Mutations in a minibinder designed against a Knr4/Smi1-like protein

Target, a Knr4/Smi1-like domain-containing protein from Alphaproteobacteria (possibly a single domain of it): MRNLAELNLNDRGKVVERAPPSPEVTSAFEREFKVSLPSEYLGLLMYSNGGHPELDSIAPMGRTDIAKRSVDHFFYLNEDREGPASLWAATKAWRSILSEKQIPIAADGGGNAFVLDMAATPPRVLACIHDEGFALVEMAPSFGEFIDHLEIDPDMI

Starting minibinder, 87 residues: GRRVSADDLIDFLLWLILQARRGPLNEALVDALLDADRRTEGQSARDRFEALRRVARSYQDDESGSFAQRVLNLIDEVEALDRERRR

Backbone model:
């Protein structure tokens, strides 16, 4: 997985001040939702617990013939179960749409989610697209690949 | 997994709307939608979706008109999902 400093994760342009998730809160989350979060994803949360990546644009599976999607923010994991960017709150909200092996890990700001799919080995990243009937689009074959392919959208320069 | 009710889908819809306001702030419409949800607690799914639509339509000519249209589209998508799940 790339150097995470390259992402320049921030809270609305400011330093992310949230502490990394404790082992206790991580275990509680995994127990509640009956999942085992991959080490690369936990590594992101340990580096920066949520936030907006300045490298935010990714093409599904690297395909240049499909529209890129953007990450607005990664959800944070701590004791806050109710905040709008809380991983707890997002997971609870998306349970009516996603399978039990699927955890929403980031929002795109438009009502869609990036989803960690733990039914796959290794876990993969999907996007769930609300205005296409909540269709699932494969974004990357692993969380590490998802992070490695985040870029600045050249059309935004 | 757990059986999903229409009320669960309405809660999800409201959460999506709250996430969308992390962009341009649309507080008046959001507050009105939350109020309509509270006022319709215990009513049928059809009546609850219609109440939310009525609120969003009332903001179509407001400064938040484009957000109101996105809310209407979300309501339609979630109601369609509710209909597909019913038996």
């Amino acid at each position: 997985m790339r150097n995470l400093a390259e992402l320049n994760l921030n809270d609305r342009g400011k330093v992310v001040e949230r502490a990394p998730p404790s082992p206790e809160v991580t275990s509680a989350f995994e127990r509640e939702f009956k999942v085992s979060l991959p080490s690369e994803y936990l590594g992101l949360l340990m580096y920066s617990n949520g936030g907006h990546p300045e490298l935010d644009s990714i093409a599904p599976m690297g395909r240049t013939d499909i529209a890129k999607r953007s990450v607005d923010h990664f959800f944070y994991l701590n004791e806050d179960r109710e905040g709008p960017a809380s991983l707890w709150a997002a997971t609870k909200a998306w349970r009516s749409i996603l399978s039990e092996k699927q955890i929403p890990i980031a929002a795109d700001g438009g009502g869609n989610a990036f989803v960690l799919d733990m039914a796959a080995t290794p876990p993969r990243v999907l996007a769930c697209i609300h205005d296409e009937g909540f269709a699932l689009v494969e974004m990357a074959p692993s969380f590490g690949e998802f992070i490695d392919h985040l870029e600045i959208d050249p059309d935004m320069i | 997994g757990r059986r999903v009710s229409a009320d669960d889908l309405i809660d999800f819809l409201l959460w999506l709307i709250l996430q969308a306001r992390r962009g341009p702030l649309n507080e008046a419409l959001v507050d009105a939608l939350l109020d309509a949800d509270r006022r319709t607690e215990g009513q049928s799914a059809r009546d609850r979706f219609e109440a939310l639509r009525r609120v969003a339509r009332s903001y179509q000519d407001d400064e938040s008109g484009s957000f109101a249209q996105r809310v209407l589209n979300l309501i339609d998508e979630v109601e369609a999902l509710d209909r597909e799940r019913r038996r």

The site on the target comprised a helical face (A90, A93, W94, S96 and I97), the strand residue F134, and loops bearing F75, P84, D108 to G111, H130 and D131. In the starting design, binder helix 1 placed F12, W15 and L16 against the nonpolar part of this surface, while Q19 hydrogen-bonded to the backbone of target P84. Binder helix 4 ran past target H130 and F134, presenting L74, E77, V78 and L81.

All structures and effects described here were computed, and none was measured by experiment. Each candidate was made from the best design up to that point, called the reference, and compared with it. Mutations always refer to the binder.

(1) F12I came out behind in the prediction. In the reference, this helix 1 phenylalanine lay against target A93, W94, I97 and F134, whereas the mutant could not be placed reliably on the target. Isoleucine is also hydrophobic, but it branches at the β-carbon, which puts bulk near the backbone and restricts its orientations in a helix. That shape may have fitted the patch poorly. The reference was kept.

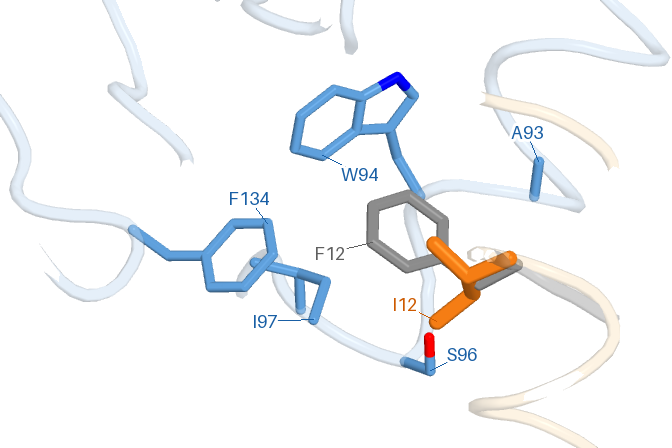
F12I laid onto the reference pose, with the old side chain in gray, the new one in orange, and target residues including A93, W94, I97 and F134 in blue. Only one of the repeated predictions is pictured each time, with dashes for its possible hydrogen bonds; some don't hold up in repeat predictions, and the text doesn't count them.

(2) The combination of L16F, A20V, E77K and R85K also fell behind and was discarded. Before mutation, binder L16 had rested on target W94, G111 and F134, A20 had grazed G109, E77 had lain against H130 and D131, and R85 had hydrogen-bonded to the S96 backbone. The candidate had no dependable binding mode to compare with this. Added bulk on helix 1 or the charge reversal on helix 4 could have interfered, but the effects could not be separated.

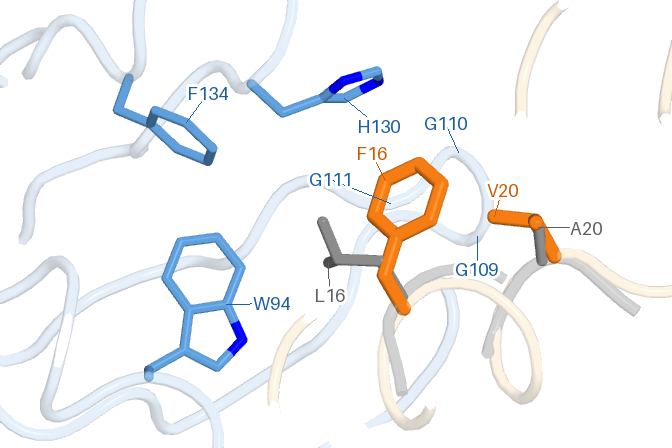
L16F and A20V, shown with target W94, G109 to G111, H130 and F134.

(3) L16F alone finished about level with the reference and was not retained. The new ring kept contact with target G111 and reached H130, but left W94 and F134. Elsewhere, binder L74 lost contact with H130, and R85 gained a hydrogen bond to the backbone of target I97. The larger side chain apparently traded contacts for no net gain, and by itself it did not account for candidate 2.

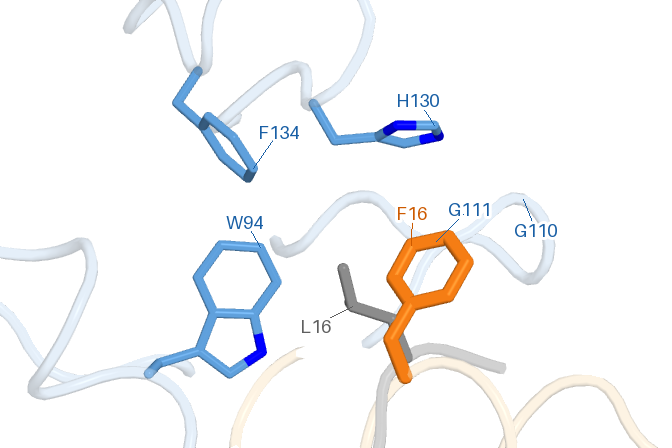
L16F beside target W94, G111, H130 and F134.

(4) L74S made no appreciable difference to the prediction. The helix 4 leucine had leaned on target H130, and serine formed a hydrogen bond to that residue instead. Binder L16 also reached H130, while Q19 lost its nonpolar contact with target P84. Histidine offers both a flat ring and polar nitrogens, which may explain why either kind of partner was tolerated. The reference was unchanged.

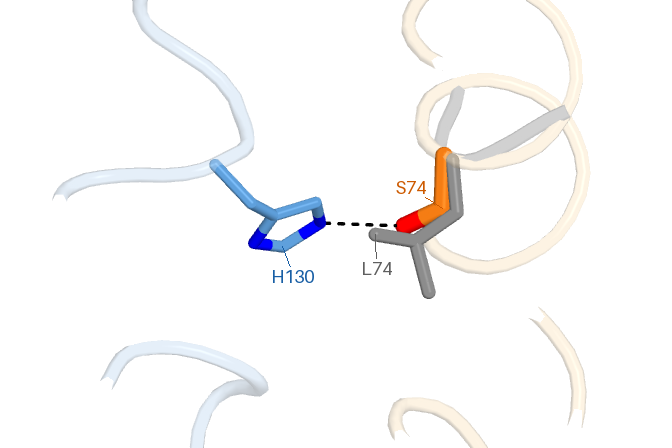
L74S next to target H130.

(5) With Q19M, the candidate was again roughly even with the reference, which was kept. Methionine preserved the contact with target P84 but could not reproduce the glutamine's hydrogen bond to its backbone. Binder W15, one helical turn away, formed a bond to that backbone instead. The tryptophan's indole NH may therefore have compensated for the missing amide.

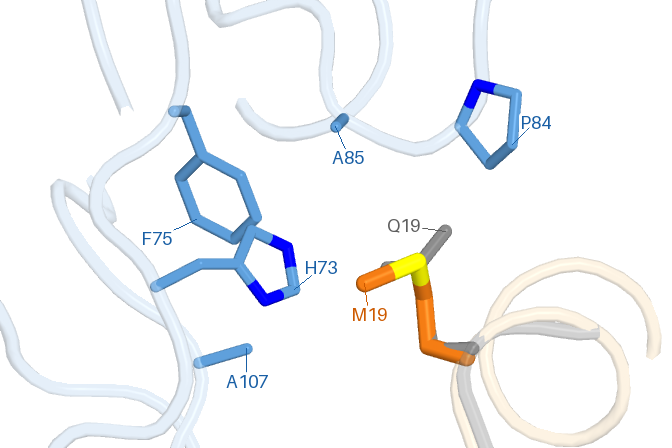
Q19M among target H73, F75, P84 and A107.

(6) A candidate carrying F12V, L74M, E77S and V78A came out behind and was dropped. The original residues had covered target A93, W94, I97 and F134 from helix 1, and H130, D131 and F134 from helix 4. The model gave no trustworthy position for the mutant. F12V and V78A both removed nonpolar bulk around target F134, a plausible cause, although no single mutation was isolated here.

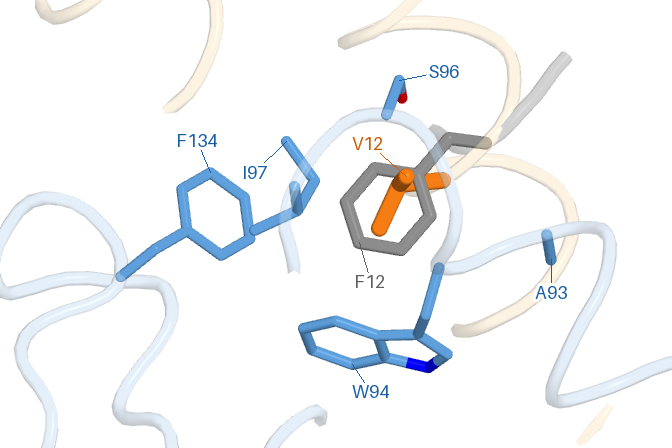
F12V, shown with target A93, W94, I97 and F134.

(7) F12P left the design behind the reference and was not kept. No well-defined complex was obtained to show what became of the phenylalanine's contacts with target A93, W94, I97 and F134. Proline lacks the backbone NH needed for helical hydrogen bonding and has little reach, so it probably both distorted helix 1 and left the patch uncovered.

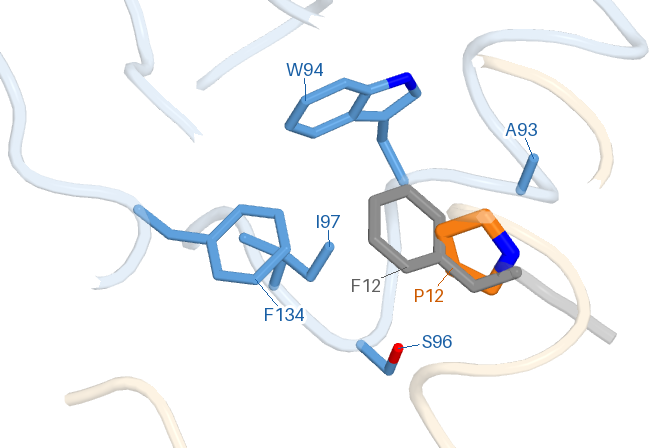
F12P facing target A93, W94, I97 and F134.

(8) V78A trailed the reference in the prediction. The valine on helix 4 had touched target F134, and with alanine the binding mode became uncertain. The lost methyl groups may have been needed against the aromatic ring, or to support the binder's own helix packing. Since this mutation was unfavorable alone, it could have been enough to explain candidate 6. V78 was retained.

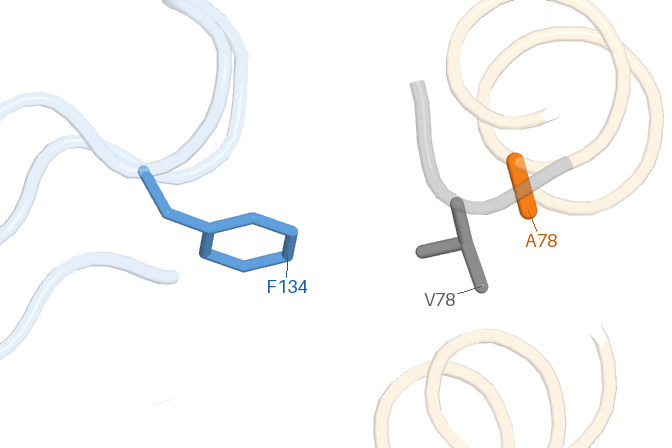
V78A beside target F134.

(9) Together, L16M and L74I came out ahead, and this candidate became the reference. Binder M16 kept the leucine's contacts with target G111 and F134 and exchanged W94 for H130, while I74 only brushed H130. A flexible, unbranched methionine may have suited this space, since it reached H130 without giving up F134 as phenylalanine had. Neither mutation was tested alone, however, so the gain belonged to the pair.

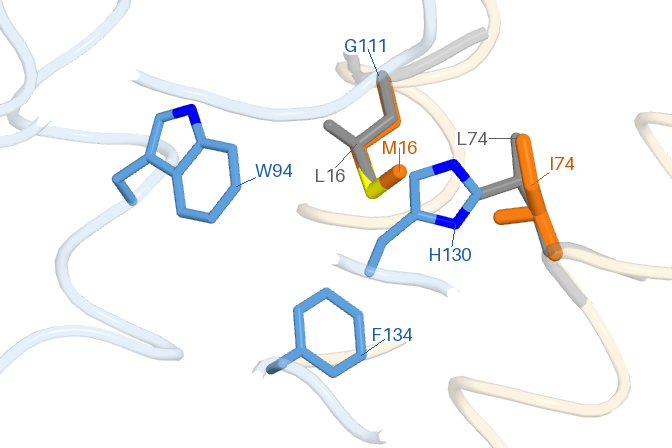
L16M and L74I with target W94, G111, H130 and F134.

(10) The set D8E, W15S, R70Q and L81E fell far behind and was discarded. In the reference, binder D8 and R70 had only marginal contact with target S96 and G109, respectively, whereas W15 covered A90, A93 and W94, and L81 met F134. The candidate could not be positioned with any certainty. Replacing hydrophobic residues on both helices with polar or charged ones was the likeliest cause, although their individual shares were unknown.

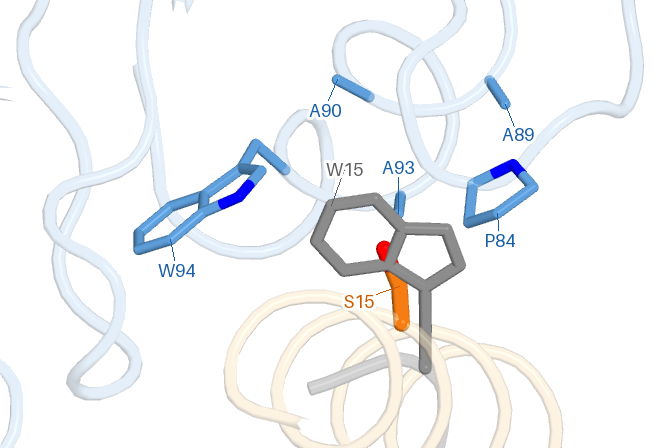
W15S opposite target P84, A90, A93 and W94.

(11) E77S moved ahead in the prediction and was carried forward. The glutamate had hydrogen-bonded to target H130 and lain against both H130 and D131. Serine kept its hold on H130, added a hydrogen bond to that residue's backbone, and touched F134 in place of D131. Binder L81 also gained contact with target I97. The short hydroxyl probably let helix 4 sit closer while removing a negative charge from beside the aspartate. Its presence in candidate 6 showed that a useful mutation can be masked by those accompanying it.

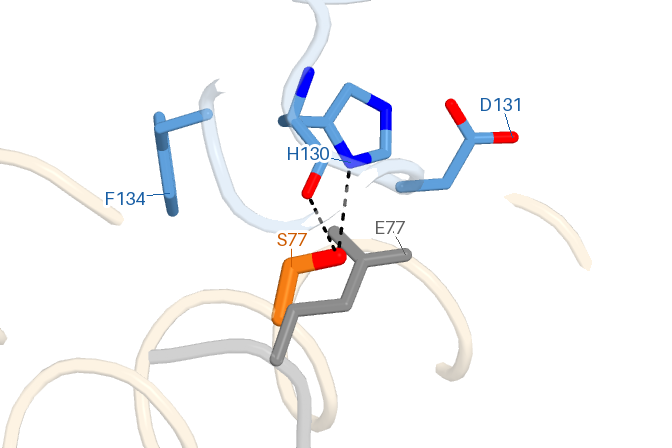
E77S with target H130, D131 and F134.

(12) W15L came out ahead as well, giving a new reference. Tryptophan had spanned target F75, A90, A93 and W94, whereas leucine contacted only P84 and A93. Its neighbors on helix 1 made up ground, with binder L18 reaching target P84 and Q19 reaching F75. A smaller side chain that remained hydrophobic, unlike the serine of candidate 10, seemed to let the helix settle better as a whole.

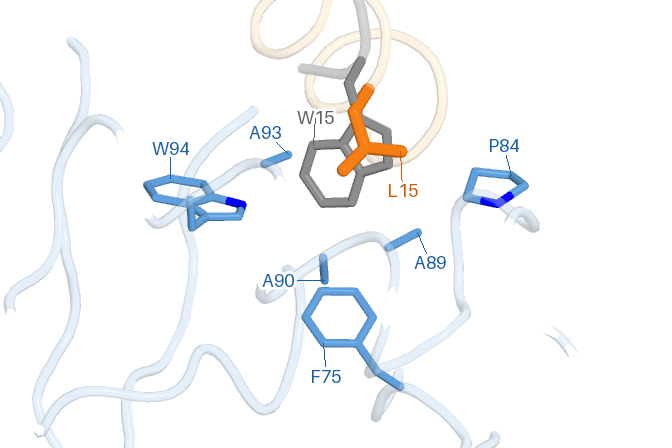
W15L among target F75, P84, A90, A93 and W94.

(13) For L81N, the prediction was essentially unchanged, and the mutation was not adopted. Leucine had touched target I97 and F134, and asparagine kept only F134. This position, toward the end of helix 4, thus accepted a neutral polar group, perhaps because it lay at the rim of the hydrophobic patch.

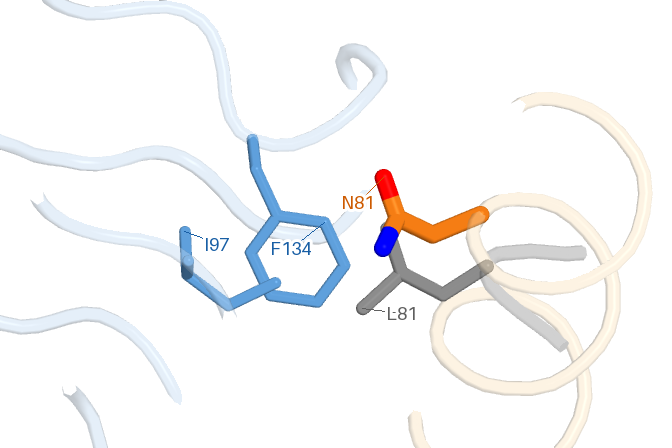
L81N near target I97 and F134.

(14) R22N came out neither ahead nor behind, so the reference stood. In the loop after helix 1, the arginine had hydrogen-bonded to the backbone of target D108 and rested against G109. The shorter asparagine merely skimmed G109. The lost bond evidently mattered little, as is common for flexible side chains whose partners can be satisfied by water.

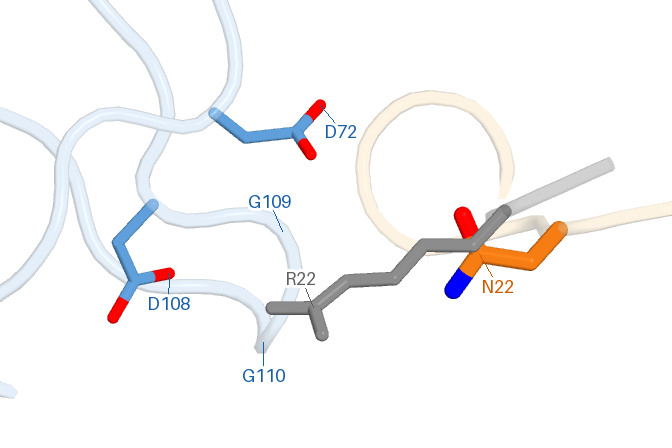
R22N alongside target D108, G109 and G110.

(15) Q19L put the candidate far behind in the prediction, and Q19 was kept. Leucine touched target F75 and P84 but lacked the glutamine's hydrogen bond to the P84 backbone. Binder R22 also lost its bond to target D108, although candidate 14 suggested that this was minor. Q19M had been tolerated earlier, when W15 was available to bond to P84. With L15 now in place, neither side chain could donate a hydrogen bond, which may have left the target carbonyl buried without a partner. Leucine's branched shape could also have fitted less easily than methionine.

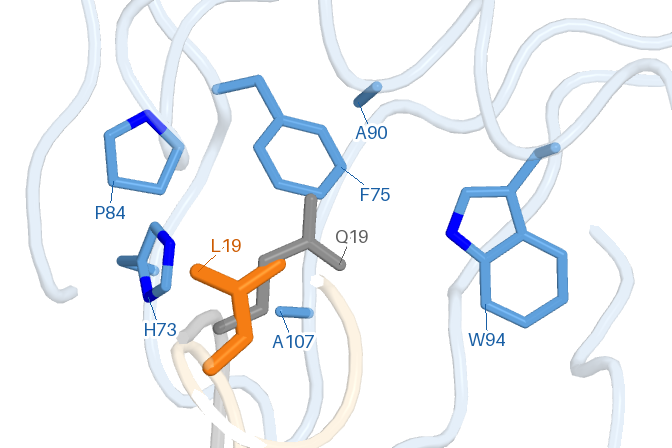
Q19L with target F75, P84, W94 and A107.

(16) F12L came out far ahead and became the reference. Leucine kept the phenylalanine's contacts with target A93, W94 and I97 and gave up F134. Meanwhile, binder L15 gained contact with target A90, and M16 with W94, suggesting that removal of the ring let helix 1 seat more snugly. Unlike the isoleucine, valine and proline tried here, leucine favors helices and branches farther from the backbone. Those mutations had been made in the starting design, however, so the changed neighbors may also have contributed.

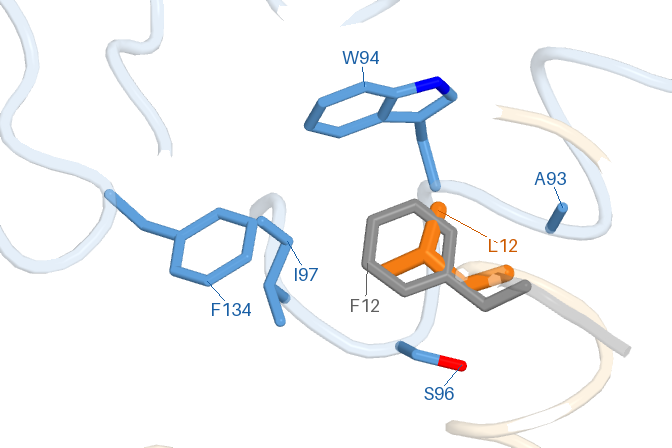
F12L against target A93, W94, I97 and F134.

(17) The prediction placed the combination of G1P, A20S, L25E and L81Y ahead, and all four were carried forward. Binder positions 1 and 25 made no persistent contact with the target before or after. A20 had rested on target G110, whereas S20 lightly touched G109 to G111, and Y81 met I97 and F134 as leucine had. Binder Q19 gained contact with target A107, while R70 lost a hydrogen bond to the G109 backbone. Tyrosine's broader ring may have covered the patch better, but the contacts did not clearly explain the gain or single out a mutation.

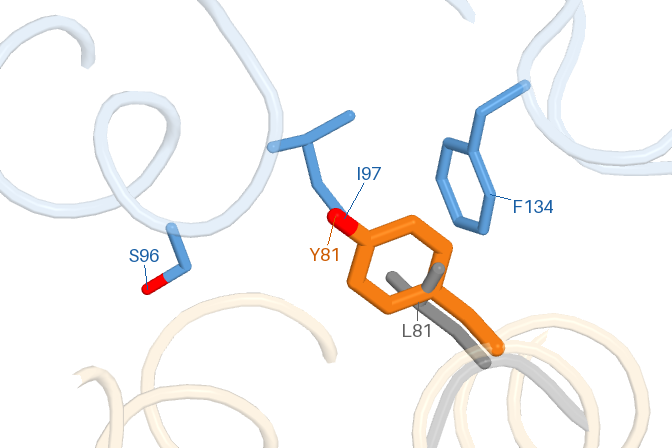
L81Y with target S96, I97 and F134.

(18) N73R ended about level with the reference and was not taken up. Asparagine and arginine alike made only glancing contact with target H130. The added length and positive charge apparently found no useful partner from this part of helix 4.

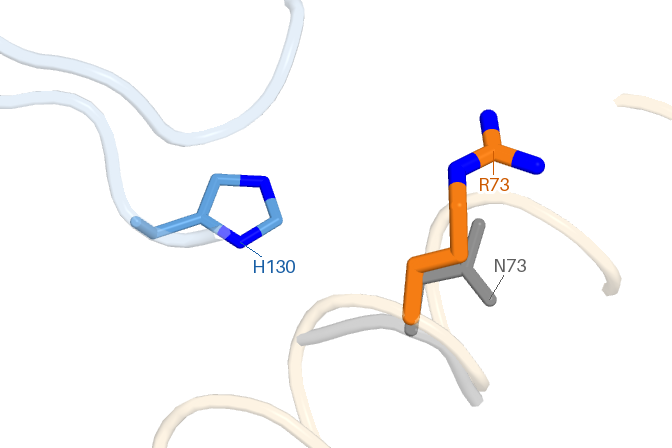
N73R near target H130.

The best design overall was candidate 17, which carried G1P, F12L, W15L, L16M, A20S, L25E, L74I, E77S and L81Y. It came out far ahead of the starting design, and its interface was predicted with confidence.

Final sequence: PRRVSADDLIDLLLLMILQSRRGPENEALVDALLDADRRTEGQSARDRFEALRRVARSYQDDESGSFAQRVLNIIDSVEAYDRERRR

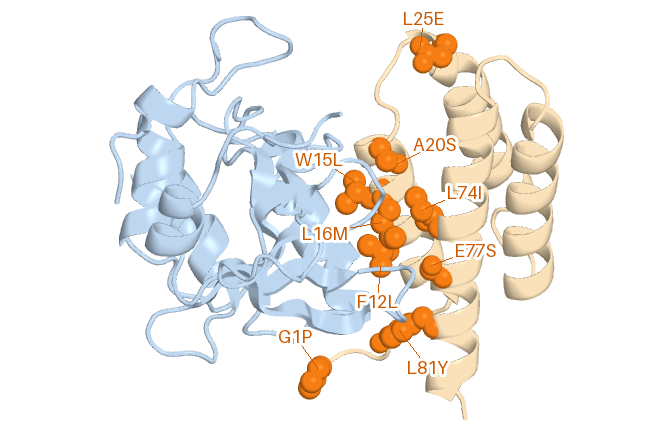
The final complex, with the target in pale blue, the binder in pale orange, and side chains that differ from the start as orange spheres.

For this target, the predictions favored a helix 1 face of medium-sized, helix-compatible hydrophobic residues. Binder L12 lay on target A93, W94 and I97, and L15 on P84, A90 and A93, each outperforming a larger aromatic residue. M16, introduced with I74, bridged target W94, G111, H130 and F134. Beside these, the predictions favored a hydrogen-bond donor for the target P84 backbone, supplied by binder Q19.

On helix 4, they favored a small hydroxyl at position 77 to bond with target H130, and valine over alanine at 78, even though V78 was not among the final contacts. Binder positions 22, 73, 74 and 81 were more permissive, with Y81 covering target I97 and F134 in the final design. The changes to avoid, according to the predictions, were proline or β-branched residues at 12, trimming V78, making 15 and 81 polar together, and removing the donor at 19 when no neighbor could replace it.